Target, a tyrosine phosphatase from Lysobacter: MAIRELLASSGLPVDDLDTSAIEWWVADREGELAGVVGLERHGQAGLLRSLAVNDRIRGGGLGRRLVERIELHARAQGLSQLVLLTQTASDFFSRLGYERVERQTIPAAVRDSAQFRSICPASAACMRKYLSGFEGS

Starting binder, a 92-residue minibinder: QLPKFPGFDIFIFYEAEKNPKPIFMMLRRKKDGNTLERTFKRKKDGKFEELDRRYYLYDEENGEEVEVESADFDLSGFDPNEYLQEFMKQLQ

Structure prediction before any mutation:
Amino acid sequence: MAIRELLASSGLPVDDLDTSAIEWWVADREGELAGVVGLERHGQAGLLRSLAVNDRIRGGGLGRRLVERIELHARAQGLSQLVLLTQTASDFFSRLGYERVERQTIPAAVRDSAQFRSICPASAACMRKYLSGFEGS
Amino acid sequence: QLPKFPGFDIFIFYEAEKNPKPIFMMLRRKKDGNTLERTFKRKKDGKFEELDRRYYLYDEENGEEVEVESADFDLSGFDPNEYLQEFMKQLQ
């Protein structure tokens, strides 16, 4: 599947795709993979990961709509929050209502994930958004 | 293949599983610095209905799109359900 190729060309981790339980949402443009985002479920929290948009496909707002779709899915699954690690996109996620938090405030089930334990650098920002009726985004 | 609509970008969103089922569609059209964004949600009967329309201007000072109340766009000529039918043929 083209997901691995898009992640690799975007400089994102691909080594744990077969060993992590990831739910993938994709956006397709005219038969071509335009973007992807993944969700790992960890108890009542979700780990949002691997957001990538194909550079050859100009479509403002695609990243935002992918995150919106995964948030709607996470709410329907009963998850109370989404968590992510990012080195380069903290401004983007802040505009979507995510707040930077200290890693020790994240549920232990998420902190035990491969992303938190080894794959992402310790310097990556940890961000969280609660999935409640009062979030307003 | 899929029909081409000059000036339109059409995105179909779905969960990537063995039998993907499109659930959301986004159409974006740019004209003279304005962007029209139309979204469509798939109903229980399998047909798409329009969910919202938003208009944006590109803010060059901040490098981002800013939502505006309206802009002058021709909305004719696109049927999301016809597009879905052609998309599903490509998926088998």
């Amino acid at each position: 599947m083209a997901i691995r190729e898009l992640l690799a060309s975007s400089g994102l981790p691909v080594d744990d795709l077969d060993t992590s339980a990831i739910e993938w949402w994709v956006a397709d443009r005219e038969g071509e993979l335009a973007g992807v985002v993944g969700l790992e479920r960890h108890g009542q929290a979700g780990l949002l990961r691997s957001l990538a948009v194909n550079d050859r496909i100009r479509g403002g707002g695609l990243g935002r709509r992918l995150v919106e779709r995964i948030e709607l899915h996470a709410r329907a699954q009963g998850l109370s929050q989404l968590v992510l690690l990012t080195q380069t996109a903290s401004d983007f996620f802040s505009r979507l209502g995510y707040e930077r938090v200290e890693r020790q405030t994240i549920p232990a089930a998420v902190r035990d994930s491969a992303q938190f334990r080894s794959i992402c650098p310790a310097s990556a920002a940890c961000m969280r958004k609660y999935l409640s009726g009062f979030e307003g985004s | 293949q899929l029909p081409k609509f000059p000036g339109f970008d059409i995105f179909i969103f779905y969960e990537a599983e063995k039998n993907p089922k499109p659930i959301f569609m986004m159409l974006r059209r740019k004209k003279d610095g304005n962007t029209l964004e139309r979204t469509f949600k798939r109903k229980k009967d399998g047909k798409f209905e329009e969910l919202d329309r938003r208009y944006y201007l590109y803010d060059e000072e901040n490098g981002e799109e800013v939502e505006v109340e309206s802009a002058d766009f021709d909305l004719s000529g696109f049927d999301p359900n016809e597009y879905l039918q052609e998309f599903m043929k490509q998926l088998q």

The site combines the target's strand from E23 to R29 with a neighboring helix bearing L62, R64, R65, L66 and R69. The binder's first strand pairs with that target strand, and its F11 and F13 reach toward the helix. Every structure and outcome here is computed, not measured. Edits always name binder residues, and each trial is compared with the working design, the best so far, initially the starting binder.

Trial 1. Claim: the D9W, Y14F variant and the working design are predicted to bind about equally. True or false?

Result: True. Binder position 9 trades a salt bridge with target R29 for packing against target A27, R29, A34 and L62. The pose changes, and position 14's backbone hydrogen bond moves from target V26 to W24. Gains and losses may cancel.

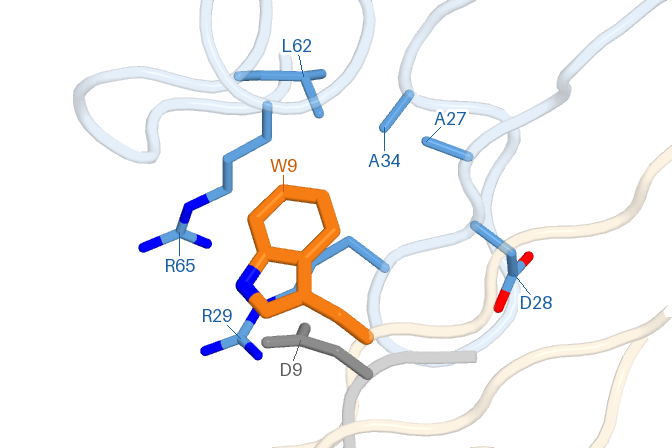
D9W near target R29, A34 and L62, with the old binder overlaid on the new pose (old side chain gray, new orange, target blue). In every panel, a dashed line is a polar contact in that particular model; the text goes by what most predictions agree on, which may be fewer bonds.

Trial 2. Would R28V, E64R and Y83W together change predicted binding?

Result: Essentially no. On the binder's second strand, valine gives up R28's hydrogen bond to the target G60 backbone, but escapes the like charge of target R64 and packs against target R65. The new arginine sits near target R95, another like charge, and the tryptophan makes no lasting contact.

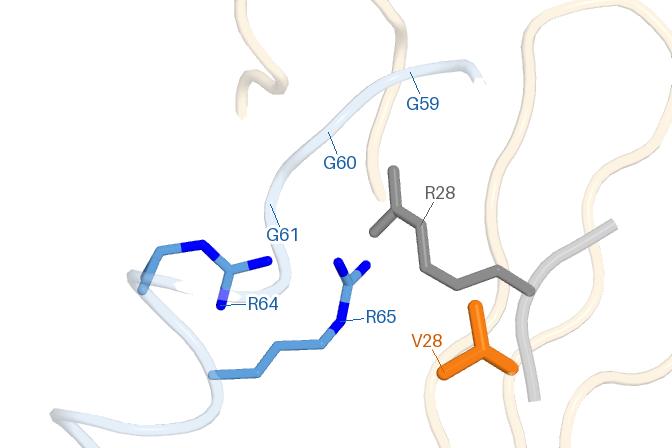
R28V beside target G60, R64 and R65.

Trial 3. Is the F13Y, E15D, I23M variant predicted to bind better, worse or the same?

Result: Far worse. No reliable placement emerges, so its contacts cannot be read. Beforehand, binder F13 packs against target A27, L62, R65 and L66, E15 lies on target W25, and I23 only grazes it. No single edit can be blamed.

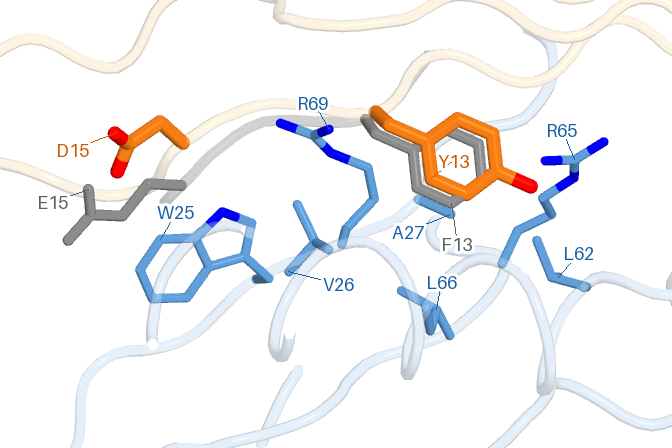
F13Y and E15D overlaid on the earlier pose, near target W25, L62 and L66.

Trial 4. Would you keep or drop the E37D, F87D variant?

Result: Drop it; predicted binding suffers. On the binder's third strand, the shorter acid still pairs with target R65 but no longer with R64. In the binder's helix, position 87 stops packing against target D28, where a second acid is plausibly unwelcome. Either edit could be responsible.

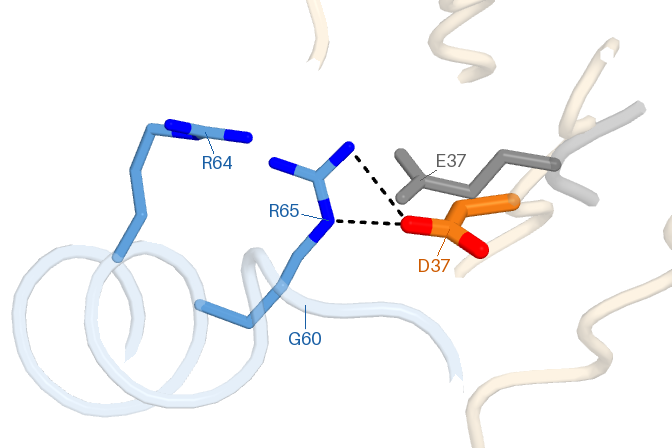
E37D beside target R64 and R65.

Trial 5. Claim: Y14V with E15Y leaves predicted binding about equal. True or false?

Result: False; it is worse. Valine preserves the contacts with target V26, while the new tyrosine packs against target E23 and W25 and hydrogen-bonds to H73. However, binder F13 loses target L62 and R65, so the local gain may come at the expense of packing nearby.

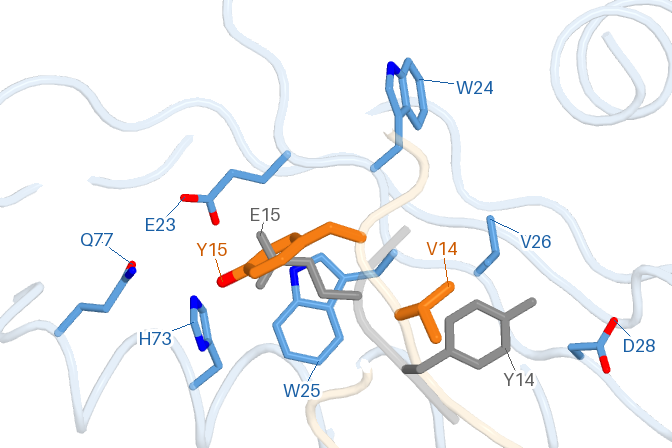
Y14V and E15Y near target E23, W25, V26 and H73.

Trial 6. Would F24W alter how strongly the binder is expected to bind?

Result: Not appreciably. Binder F24, on the second strand, rests against target R65 and R69, whereas the larger tryptophan finds no stable contact. That packing appears dispensable in this design.

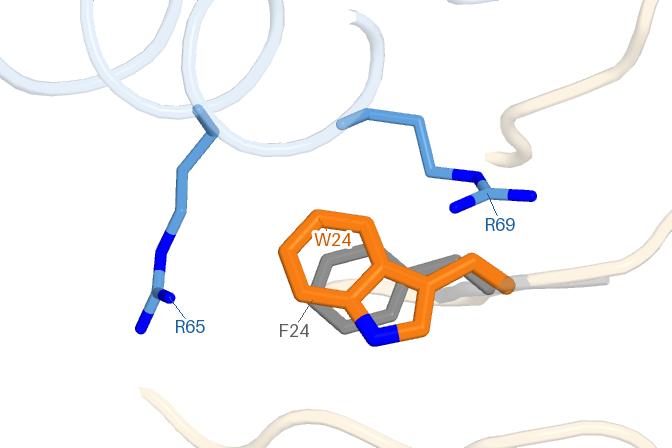
F24W near target R65 and R69.

Trial 7. Does E15N make modelled binding better, worse or the same?

Result: The same. Asparagine still packs on target W25 and removes a negative charge beside target E23. Binder R28 also loses its bond to target G60, and easing the repulsion brings no net benefit.

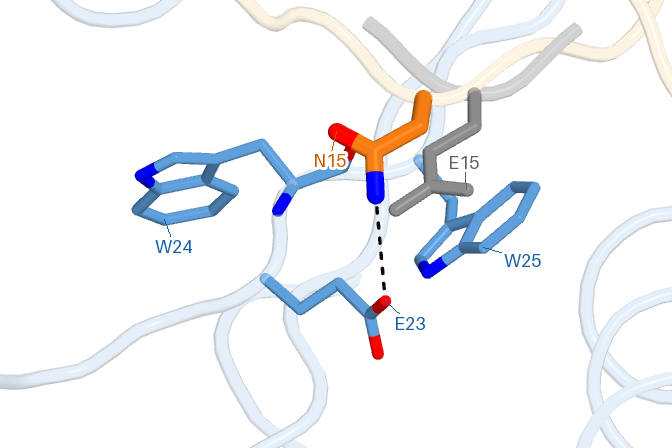
E15N beside target E23 and W25.

Trial 8. Would you keep or drop G33K?

Result: Keep it; predicted binding improves, and this becomes the working design. Neither glycine nor lysine at this third-strand position holds a contact with the target. Elsewhere, binder I10 gains backbone hydrogen bonding with target E30, extending the strand pairing, although salt bridges from binder E37 to target R64 and binder D52 to target R65 disappear. The benefit is presumably indirect.

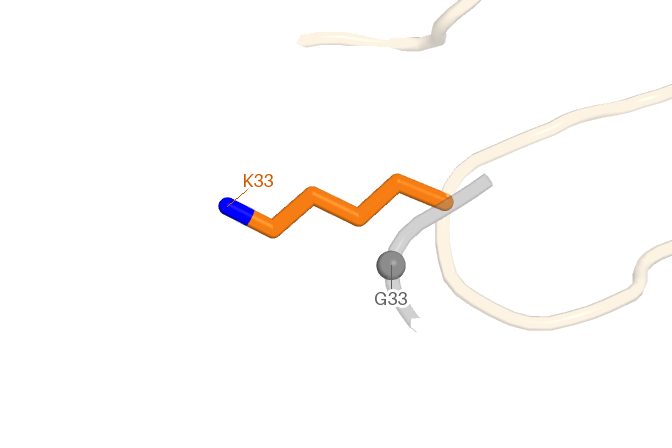
G33K, with no target residue close enough to draw.

Trial 9. Claim: the R28Q variant and the working design have about equal predicted binding. True or false?

Result: True. Glutamine loses the hydrogen bond to the target G60 backbone, but also removes a positive charge near target R65, which it only brushes. These effects may offset each other.

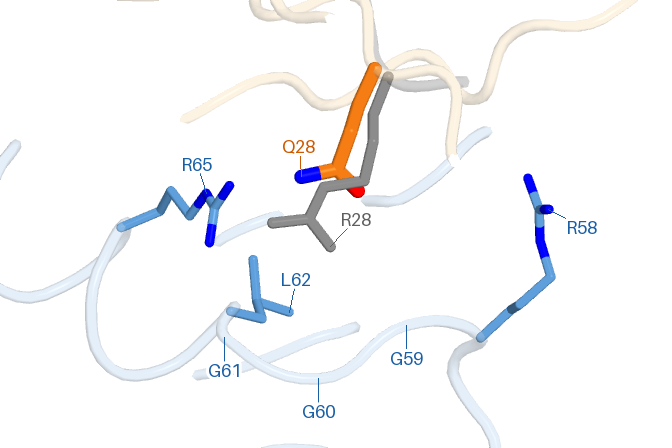
R28Q near target G60 and R65.

Trial 10. Would F11M with G63R shift predicted binding?

Result: Yes, it becomes far weaker. Binder F11 packs against target R29, I57 and L62, while methionine retains only L62, perhaps because a flexible chain fills this space less well than a ring. Position 63 loses its backbone bond to target R64, and binder I10's pairing with target E30 vanishes. The two edits' effects cannot be separated.

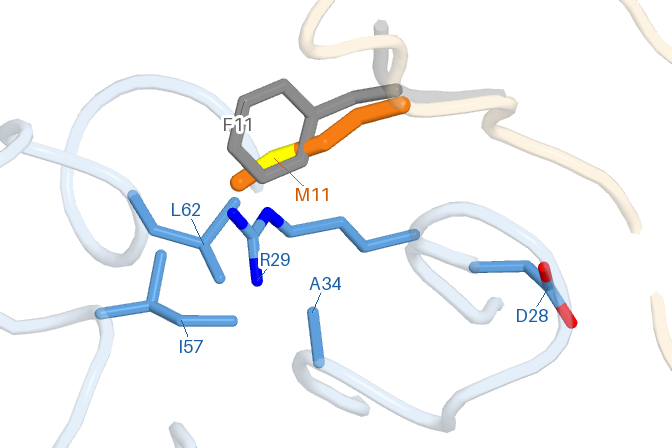
F11M among target R29, I57 and L62.

Trial 11. Is the I12V, R54L variant expected to bind better, worse or the same?

Result: Better, and both edits join the working design. Valine keeps the backbone bond to target D28. On the binder's fourth strand, leucine gives up R54's contacts, including a salt bridge to target E68, but removes a like charge beside target R65. Binder E37 gains a salt bridge to target R69. Charge relief may help, though neither edit is tested alone.

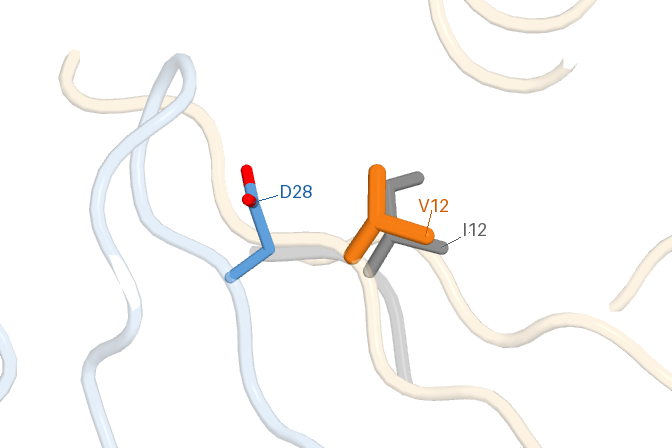
I12V beside target D28.

Trial 12. Would you keep or drop the R28Q, E37A, Y56F variant?

Result: Either way; predicted binding holds level, so the working design stands. Alanine forfeits salt bridges to target R65 and R69, glutamine sheds both the bond to target G60 and the repulsion from R65, and phenylalanine packs on R65 as tyrosine does. Removing an acid and a base together may balance out.

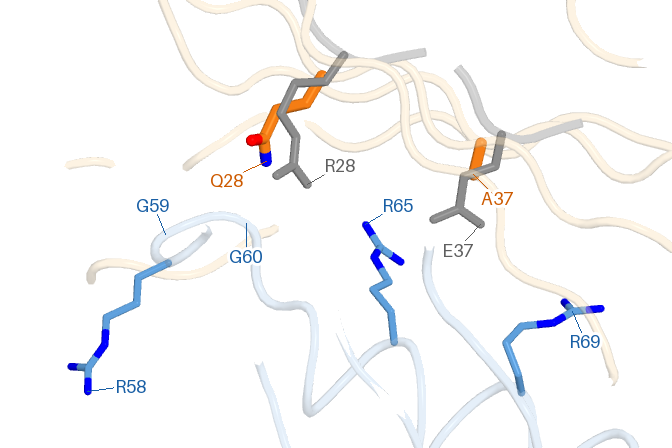
R28Q and E37A near target G60, R65 and R69.

Trial 13. Claim: E17A leaves computed binding about equal. True or false?

Result: False; it is worse. Binder E17, in the loop after the first strand, only grazes target I22 and W24, so its own contacts hardly explain this. Salt bridges from binder E37 to target R69 and binder E65 to target R65 also disappear, suggesting an indirect effect.

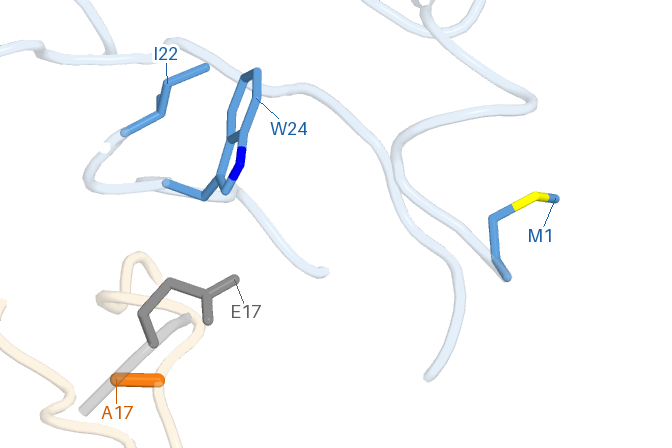
E17A near target I22 and W24.

Trial 14. Would I10D, F11M and E17S together change expected binding?

Result: Yes, it is much weaker, with no dependable pose. The edits put an acid where binder I10 packs on target E30, remove the ring facing target I57 and L62, and again replace binder E17. Each is a plausible contributor.

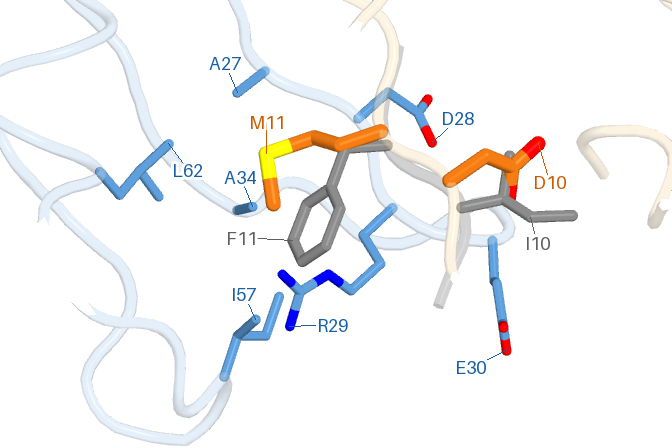
I10D and F11M near target E30, I57 and L62.

Trial 15. Is predicted binding better, worse or the same with F24L, M26A and E65Q?

Result: Worse. The pose shifts, and binder position 24 leaves target W25 and R69 for R65, which the alanine at 26 no longer reaches. On the binder's fifth strand, glutamine exchanges salt bridges to target R64 and R65 for a hydrogen bond and packing with R64. Reduced packing and charge pairing may both matter.

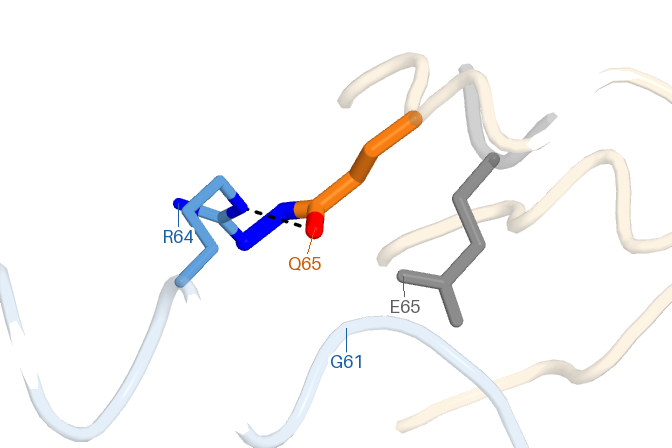
E65Q near target G61 and R64, with the old binder overlaid on the new pose.

Trial 16. Would you keep or drop the F13Y, A16Q, Y56A variant?

Result: Either way; modelled binding hardly moves, and the working design stays. Tyrosine retains target A27, L62 and R65 but loses L66. Glutamine preserves the backbone bond to target W24, and alanine nearly lets go of target R65. F13Y is tolerated here, so it need not be the cause of trial 3's decline.

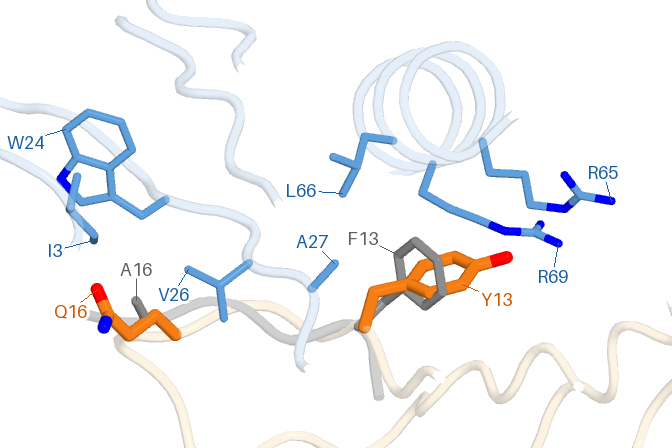
F13Y and A16Q near target W24, V26, A27 and L66.

Trial 17. Claim: the E15Q, A16D, Q90R variant is predicted to match the working design. True or false?

Result: False; it is better, and all three edits carry forward. Glutamine stays on target W25 without repelling E23, and aspartate keeps the contacts with target W24. From the binder's helix, arginine adds a hydrogen bond to the target G31 backbone, and binder T35 gains one to target R65. Since E15N alone is neutral, charge removal is probably not the whole explanation.

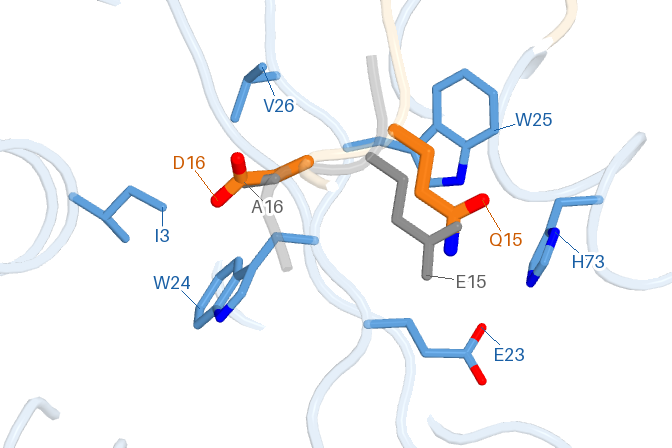
E15Q and A16D near target E23, W24 and W25.

Trial 18. Would D16N, F24L and R28L together alter predicted binding?

Result: Yes, it weakens greatly. Asparagine maintains the contacts with target W24 and adds V26. However, leucine at binder position 24 loses target W25 and scarcely reaches R69, while leucine at 28 cannot hydrogen-bond to target G60 as arginine does. Binder T35 also releases target R65. These losses may add up.

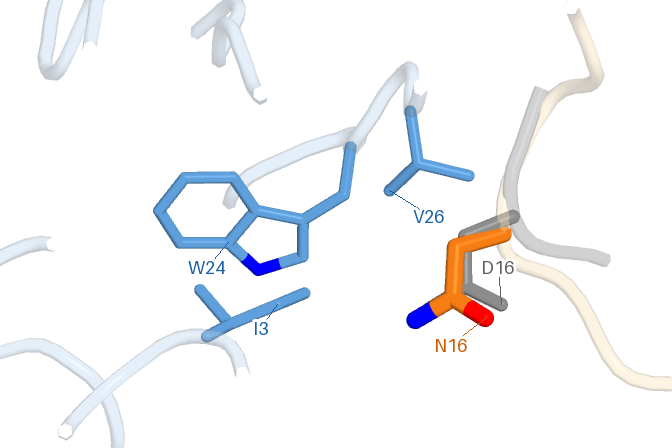
D16N near target I3, W24 and V26.

The overall best is the trial 17 design, carrying I12V, E15Q, A16D, G33K, R54L and Q90R. It has a confidently modelled interface and is predicted to bind far better than the start.

Final sequence: QLPKFPGFDIFVFYQDEKNPKPIFMMLRRKKDKNTLERTFKRKKDGKFEELDRLYYLYDEENGEEVEVESADFDLSGFDPNEYLQEFMKRLQ

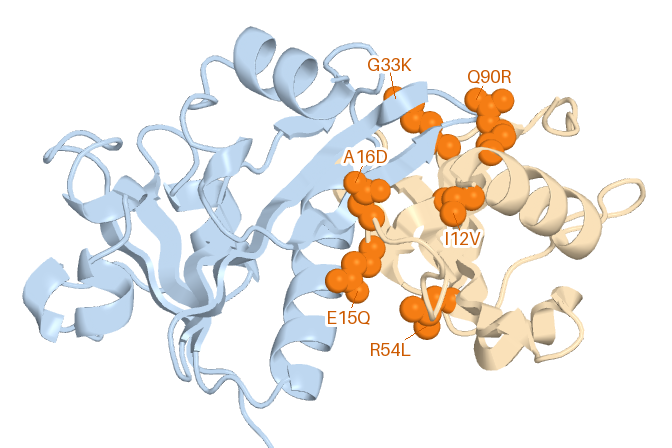
The final complex, with the target pale blue, the binder pale orange and changed side chains as orange spheres.

The predictions favor a binder strand paired along the target's edge, with binder positions 10, 12, 14 and 16 bonding through their backbones to target E30, D28, V26 and W24. Side chains can vary at 12 and 16. Aromatic rings at binder 11 and 13 cover the patch around target L62, with phenylalanine the safest choice at both. The best design also has phenylalanine at 24, a neutral amide at 15 against target W25, lysine at 33, and arginine at 90 reaching target G31.

Facing the target's arginine-rich helix, the models favor acids at binder 37 and 65 and an uncharged residue at 54, although E37 can go when R28 goes too. They argue against removing binder E17, and suggest avoiding methionine at 11, leucine at 24 and acids at 10 or 87, though those substitutions are seen only alongside other edits.